The target was an NfeD-like C-terminal domain-containing protein from Cyanobacteriota.

Target sequence: MHTLPNRIELFAAPIEGIVDRPADATRLGRVKTMGTTWNARLYQFEDQIAIASGDRVLVVGRQGNTLLIVPLMD

Starting nanobody (binder), numbered sequentially along the chain: DVQLQASGGGSVQAGGSLRLSCVASQNISRFYVLGWYRQVPGSQRERVALIFRDRASYAGSVEGRFTISRDNAKNSIYLQMNNLKPEDSAVYYCRANSRSSYWGQGTQVTVSS

Modelled complex:
Amino acid sequence: MHTLPNRIELFAAPIEGIVDRPADATRLGRVKTMGTTWNARLYQFEDQIAIASGDRVLVVGRQGNTLLIVPLMD
Amino acid sequence: DVQLQASGGGSVQAGGSLRLSCVASQNISRFYVLGWYRQVPGSQRERVALIFRDRASYAGSVEGRFTISRDNAKNSIYLQMNNLKPEDSAVYYCRANSRSSYWGQGTQVTVSS
């Protein structure tokens, strides 16, 4: 029996965030926004643009409790 | 490659309005984030407004006064600036992000009290 994946919900007003920790082989990345840190993953950037702690991102949505981000490349 | 040409700057009295335009040399639908930034001499360039698809995000200092928009048919992004204040005076730059980041040359906005 399979559980259905959580739906992707895009925010009407995306939010700026800062990378707390990039993803590695064992853990999702983390982004600081809305006063705390969240699990996060890149949204639709399979080119694997590198992100690092302190990089700015736009939080464009969520899937379950995981935020979906795009890099701002500042 | 991608060129961005910003225009629409000028001088205006406080409380006035301006509309900035930025025309891209390529179809803007290829960029995942488009935006406007501004810079005063001696300061870092600051984010003013970003648009992801049809969803906009604003700096707190301009929210409610500025509106970013896009017109894919004209390869253009706009910034409508209402109720302008002297602290809005800056050079305004448009930006487009894909795998690379591209900047316009800037357009000067000067708001007198």

No binder described here was made or assayed; all structures and effects on binding are computed predictions.

The p.Asn97Thr mutation in the binder, compared with the parent (the best design so far, here the starting nanobody), produced much looser predicted binding. Asn97, in CDR3, had only grazed target Pro71 and Leu72, and the mutant could not be placed reliably on the target. Such faint contacts did not explain the loss, and the parent was kept.

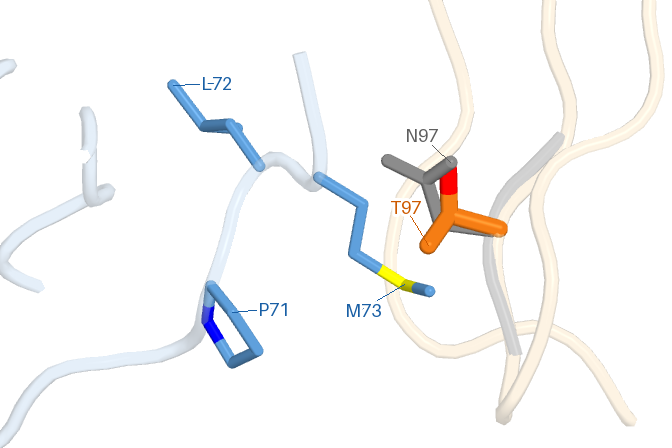
p.Asn97Thr overlaid on the parent's pose near target Pro71, Leu72 and Met73, with the old side chain gray, the new one orange and target residues blue. These views use one predicted model apiece and draw its polar contacts as dashes; a bond that most other predictions lack is treated as absent in the text.

Engineered into the parent, p.Tyr32Phe and p.Ser57Tyr greatly loosened predicted binding. Tyr32, in CDR1, had rested against target Phe45, Val70 and Pro71 and hydrogen-bonded to the Pro71 backbone, while Ser57, in CDR2, had bonded to the target Pro14 backbone. One mutation removed a hydroxyl and the other added bulk, but with no dependable pose their effects could not be separated.

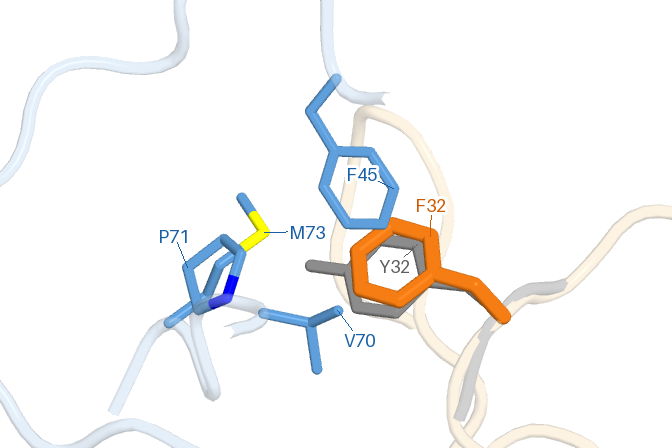
p.Tyr32Phe overlaid on the parent's pose beside target Phe45, Val70 and Pro71.

For the p.Arg55Tyr mutant, the predicted strength of binding shrank. Arg55, in CDR2, had lain along target Leu10, Phe11, Ala12 and Pro14, hydrogen-bonding to the backbone of Leu10 and Phe11. The mutant's placement was uncertain; a rigid ring probably could not replace arginine's flexible reach and hydrogen-bond donors.

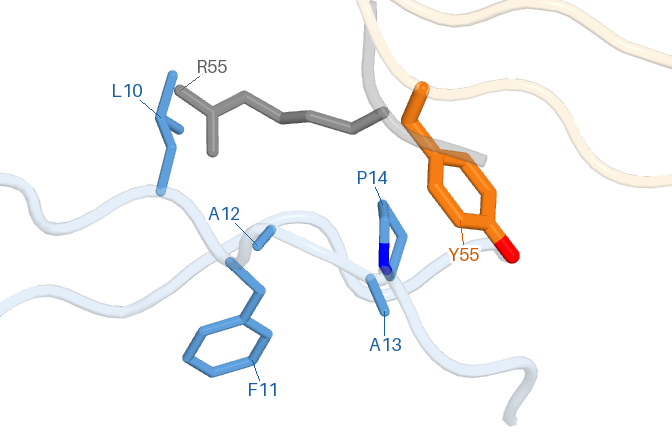
p.Arg55Tyr beside target Leu10 to Pro14.

Together, p.Tyr32Arg and p.Arg55Gly produced far looser predicted binding than the parent showed. The first put a charge where a ring had met nonpolar target residues, and the second removed the side chain that had bonded to the target backbone. Either could explain why no convincing complex emerged.

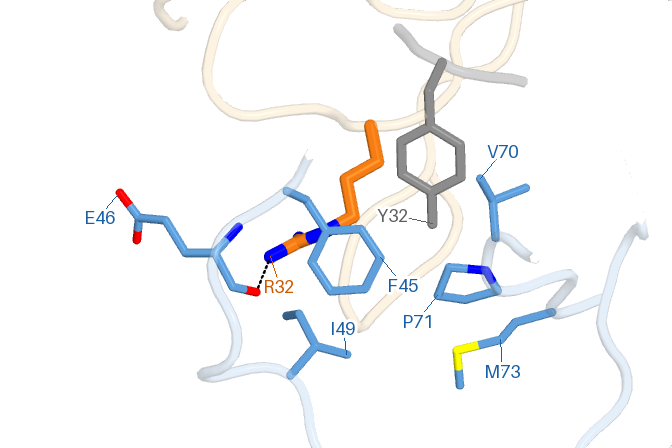
p.Tyr32Arg near target Phe45, Ile49, Val70 and Pro71.

Introduced alone, p.Phe52Leu sharply loosened predicted binding. Phe52, in CDR2, had pressed against target Tyr43 and Val60, and the mutant had no trustworthy pose. Leucine is also hydrophobic, so this patch seemed to need the size or flat face of the ring.

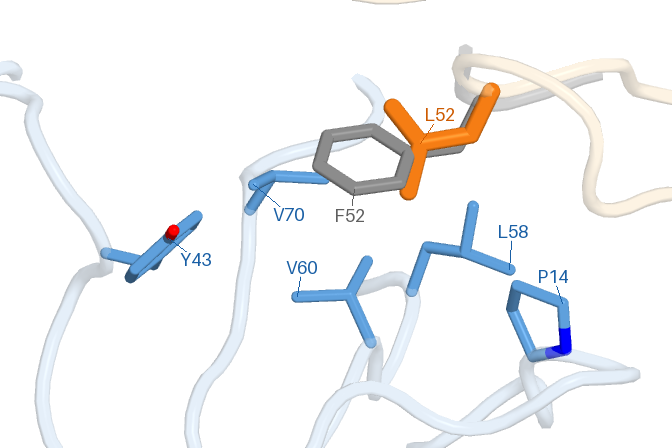
p.Phe52Leu overlaid on the parent's pose near target Tyr43 and Val60.

For the mutant combining p.Leu50Val and p.Phe52Leu, predicted binding strength fell steeply, again without a reliable pose. Leu50, in CDR2, had covered target Leu58 and Leu72, which the shorter valine might not reach. However, p.Phe52Leu had been very damaging alone, so the cost of valine remained unknown.

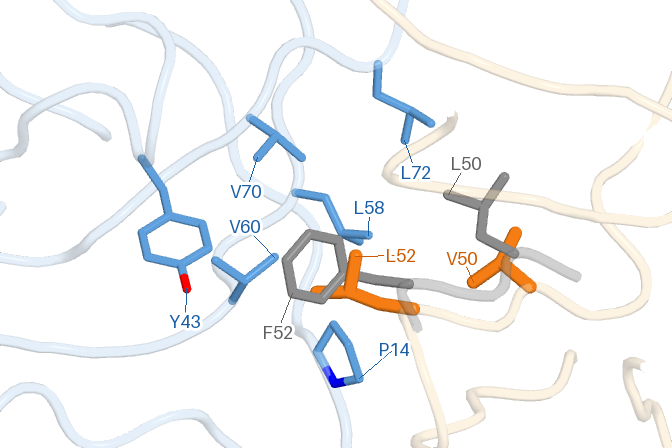
p.Leu50Val and p.Phe52Leu near target Tyr43, Leu58, Val60 and Leu72.

The pair p.Arg53Glu and p.Ser101Gly produced tighter predicted binding, and this mutant became the parent. In CDR2, Arg53 had contacted target Tyr43 and hydrogen-bonded to Gln44, whereas glutamate merely brushed Leu10 and Tyr43. Position 101, in CDR3, grazed target Met73 before and after. Elsewhere, binder framework Tyr37 gained a hydrogen bond to target Asp74, and binder Arg95 lost one to the target Leu72 backbone. The benefit may have been indirect and could not be assigned to either mutation.

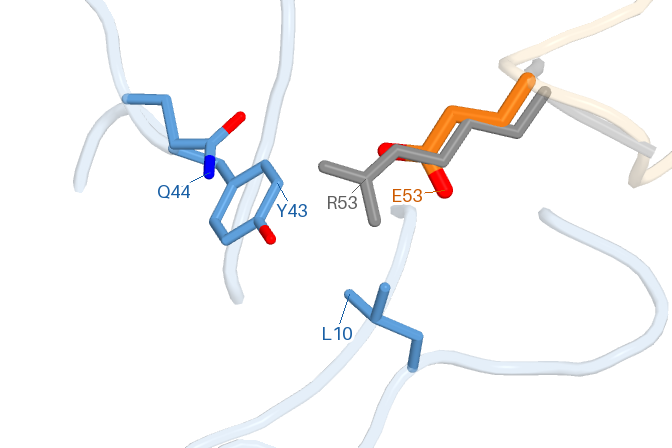
p.Arg53Glu near target Leu10, Tyr43 and Gln44.

Engineered into the new parent, p.Arg55Phe and p.Ser57Val markedly loosened predicted binding and left the pose unresolved. Arg55 and Ser57 had hydrogen-bonded to the target backbone at Phe11 and Pro14, respectively. Neither new side chain can form such bonds, a plausible cause of the loss.

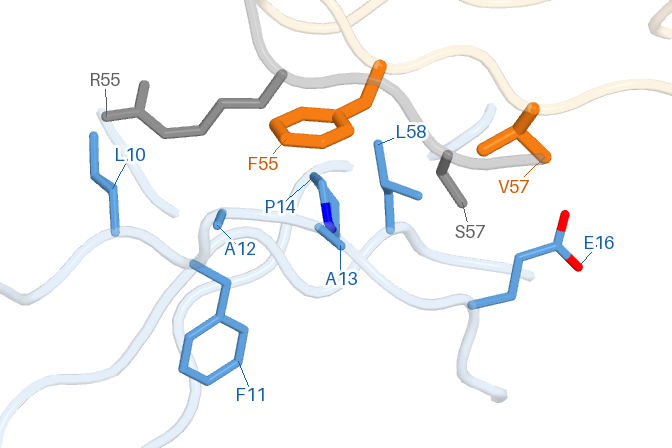
p.Arg55Phe and p.Ser57Val beside target Leu10 to Pro14.

For the mutant with p.Phe52Met and p.Ser100Lys, the expected strength of binding dropped greatly, and no firm pose was found. Phe52 had sat against target Tyr43, Val60 and Val70, while Ser100, in CDR3, had scarcely reached Met73. Losing the ring was the likelier cause, although the added lysine could have contributed.

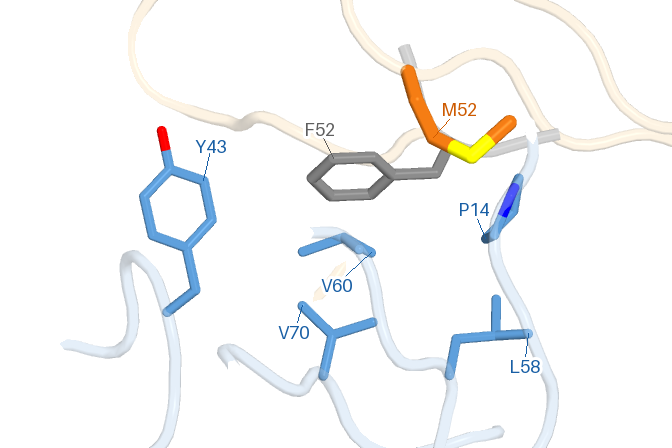
p.Phe52Met near target Tyr43, Val60 and Val70.

Compared with the parent, p.Arg95Gly produced looser predicted binding. Arg95, in CDR3, had hydrogen-bonded to the target Met73 backbone and formed a salt bridge with Asp74; glycine made no lasting contact. The bond from binder Tyr37 to target Asp74 also disappeared. New packing elsewhere, including binder Val33 against target Leu58, apparently did not compensate.

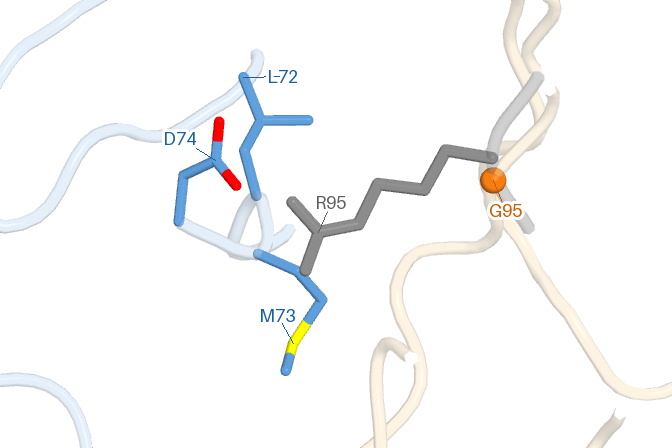
p.Arg95Gly beside target Leu72, Met73 and Asp74.

Built into the parent, p.Phe52Val and p.Asn97Met severely loosened predicted binding, leaving no credible pose. Valine offered much less surface to target Tyr43, Val60 and Val70 than the ring had. Methionine lacked the amide of Asn97, which in this parent hydrogen-bonded to the target Leu72 backbone. Neither effect was isolated.

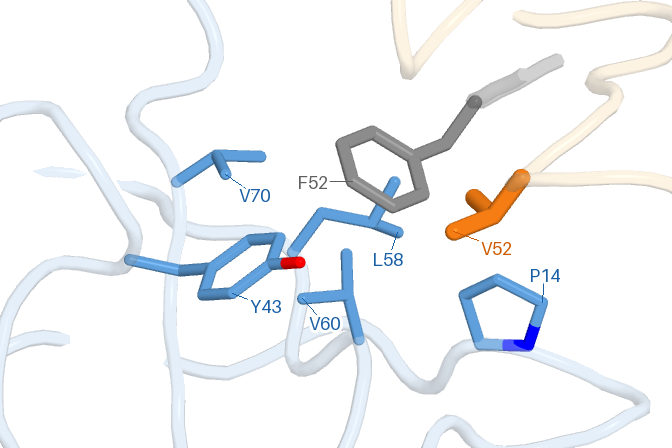
p.Phe52Val near target Tyr43, Val60 and Val70.

For the p.Ala56Gly mutant, predicted binding strength declined. Both residues at this CDR2 position only skimmed target Ala12, Ala13 and Pro14. Binder Asn97 switched its backbone partner from target Leu72 to Pro71, and binder Val33 met target Leu58. These changes gave no clear explanation, though glycine may have made the loop too flexible.

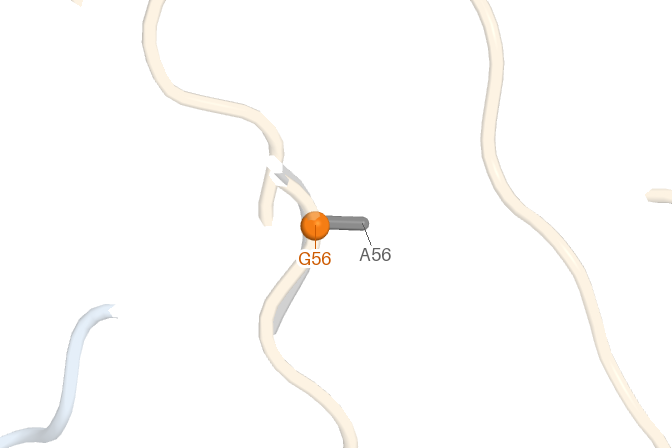
p.Ala56Gly, with no target residue near enough to be drawn.

The p.Asn97Thr mutation, compared this time with a parent carrying Glu53 and Gly101, produced tighter predicted binding and was carried forward. Asparagine's bond to the target Leu72 backbone gave way to threonine packing against Met73, a contact suited to its methyl group. Binder Arg95 regained its bond to that Leu72 backbone and now lay against target Asp74 without a salt bridge. The same mutation had fared badly in the starting design, so its value seemed to depend on the surrounding sequence.

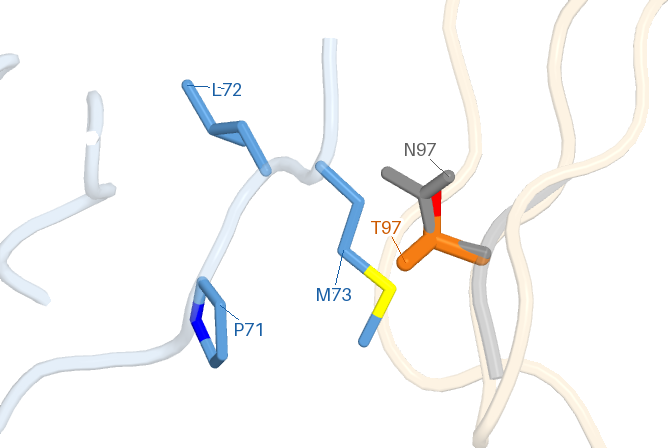
p.Asn97Thr beside target Pro71, Leu72 and Met73.

Engineered into this parent, p.Ser57Asn roughly preserved predicted binding and was not adopted. Asparagine kept the hydrogen bond to the target Pro14 backbone but leaned on Leu58 instead of Pro14, while binder Arg95 stopped packing against target Asp74. Either small polar side chain seemed able to serve here.

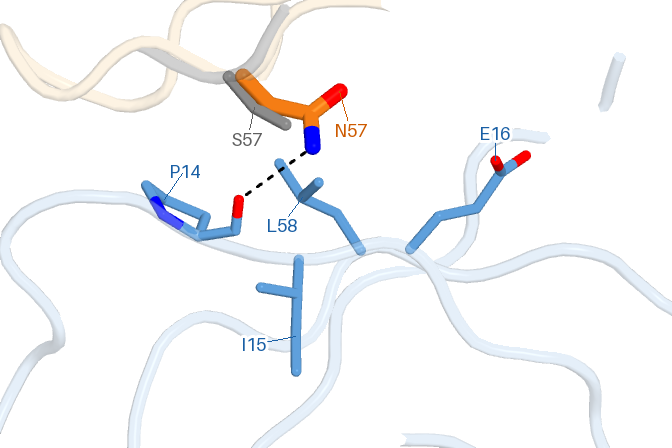
p.Ser57Asn near target Pro14 and Leu58.

For the mutant carrying p.Leu50Phe and p.Arg55Tyr, predicted binding strength shrank considerably. Phe50 kept contact with target Leu58 but lost Leu72. Tyr55 touched target Ala13 and Pro14 without arginine's backbone bonds to Leu10 and Phe11. Binder Ser57 and Arg95 also lost bonds to target Pro14 and Leu72, respectively, suggesting that the rings disturbed the wider fit.

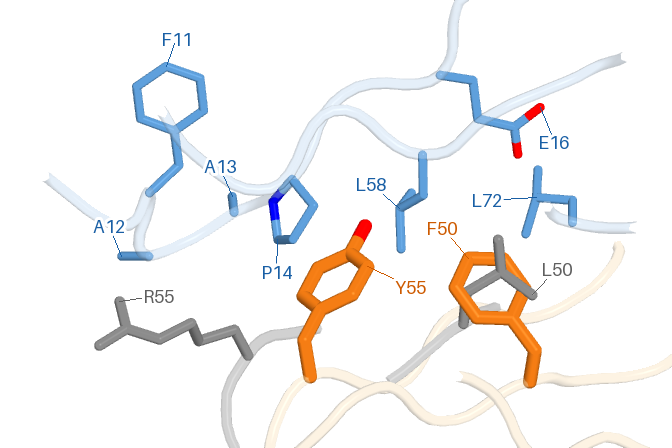
p.Leu50Phe and p.Arg55Tyr near target Phe11 to Pro14, Leu58 and Leu72.

Relative to the parent, p.Arg95Tyr produced much looser predicted binding. Arginine's bonds to the target Leu72 and Met73 backbone were replaced by packing against Leu58 and Leu72 and a bond to the Pro71 backbone. The nanobody shifted, separating binder Tyr37 from target Asp74 and breaking the salt bridge between binder Arg47 and target Glu16. The ring's new contacts apparently came at the expense of established ones.

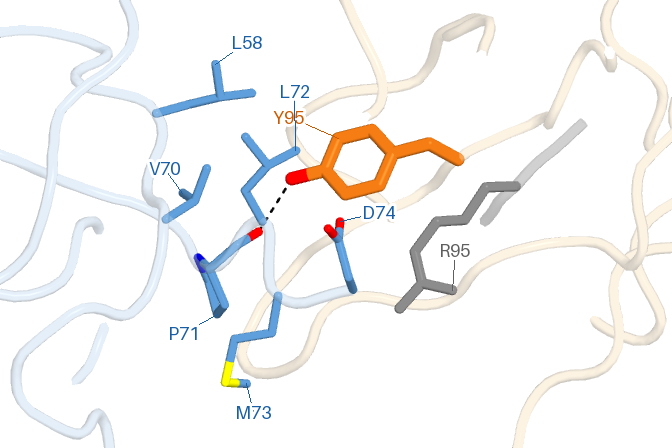
p.Arg95Tyr near target Leu58 and Val70 to Asp74.

Placed in the parent, p.Arg95Asn loosened predicted binding. Asparagine hardly reached target Met73, losing arginine's backbone bonds and its contact with Asp74, although binder Trp103 now met that aspartate. Polarity without arginine's length appeared insufficient.

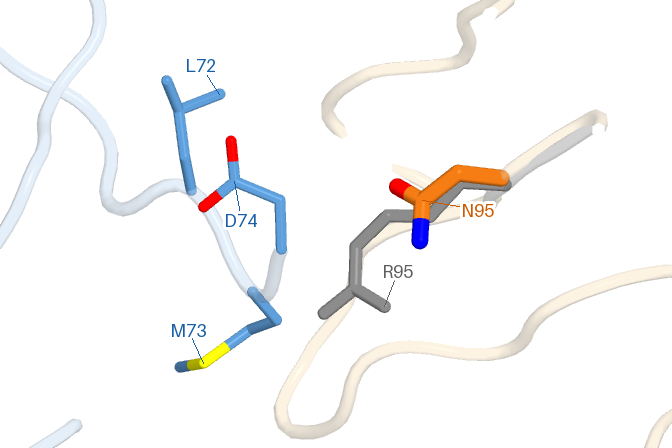
p.Arg95Asn beside target Leu72, Met73 and Asp74.

For the p.Ser98Leu mutant, predicted binding strength diminished sharply. In CDR3, serine had grazed target Ile49 and Met73, and leucine only grazed Phe45 and Met73. Binder Tyr37 and Arg95 stopped packing against target Asp74, though Arg95 recovered its salt bridge. These modest changes did not account for so large a loss.

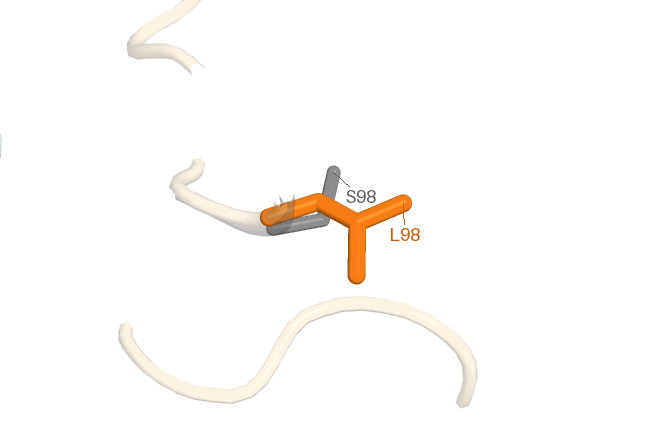
p.Ser98Leu, with no target residue close enough to be shown.

In combination, p.Tyr32Met and p.Ala56Leu produced far looser predicted binding than the parent showed. Met32 kept target Phe45 and Val70 and added Gln44, but lost Ile49 and both the packing and the hydrogen bond at Pro71. Leu56, like alanine, only skirted target Ala12 to Pro14. Binder Tyr37 traded target Asp74 for the Leu72 backbone, and binder Leu50 lost target Leu72. Removing tyrosine was a plausible cause, but it was not tested alone.

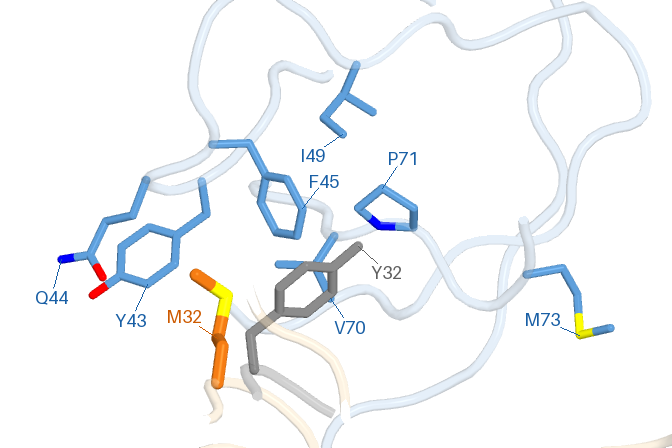
p.Tyr32Met near target Gln44, Phe45, Ile49, Val70 and Pro71.

The best design carried p.Arg53Glu, p.Asn97Thr and p.Ser101Gly. It was predicted to bind far better than the starting nanobody, with moderate confidence in the modelled interface.

Final sequence: DVQLQASGGGSVQAGGSLRLSCVASQNISRFYVLGWYRQVPGSQRERVALIFEDRASYAGSVEGRFTISRDNAKNSIYLQMNNLKPEDSAVYYCRATSRSGYWGQGTQVTVSS

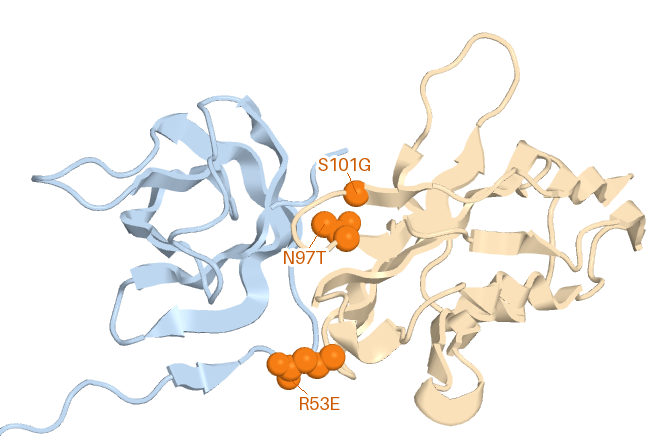
The whole final complex, with the target pale blue, the binder pale orange and side chains that differ from the start as orange spheres.

The predictions favored hydrophobic cover for the target's nonpolar surface: binder Phe52 against target Tyr43 and Val60, Leu50 against Leu58 and Leu72, and Tyr32 against Phe45, Ile49, Val70 and Pro71. The evidence was firmest for Phe52, since the other two were changed only alongside further mutations.

They also favored hydrogen bonds to the target's exposed backbone, from binder Arg55 to Leu10 and Phe11, from serine or asparagine at 57 to Pro14, and from Arg95 to Leu72 and Met73. In the final model, framework Tyr37 and Arg47 engaged target Asp74 and Glu16, although Arg47 also lay near the like-charged target Arg56. Binder Arg99 bonded to target Gln48, and Thr97 against target Met73 was favored only with Glu53 and Gly101 present.

The predictions argued against nonaromatic residues at binder position 52, rings at 55, shorter or aromatic replacements for Arg95, glycine at 56 and leucine at 98, even though the last two positions made little direct contact with the target.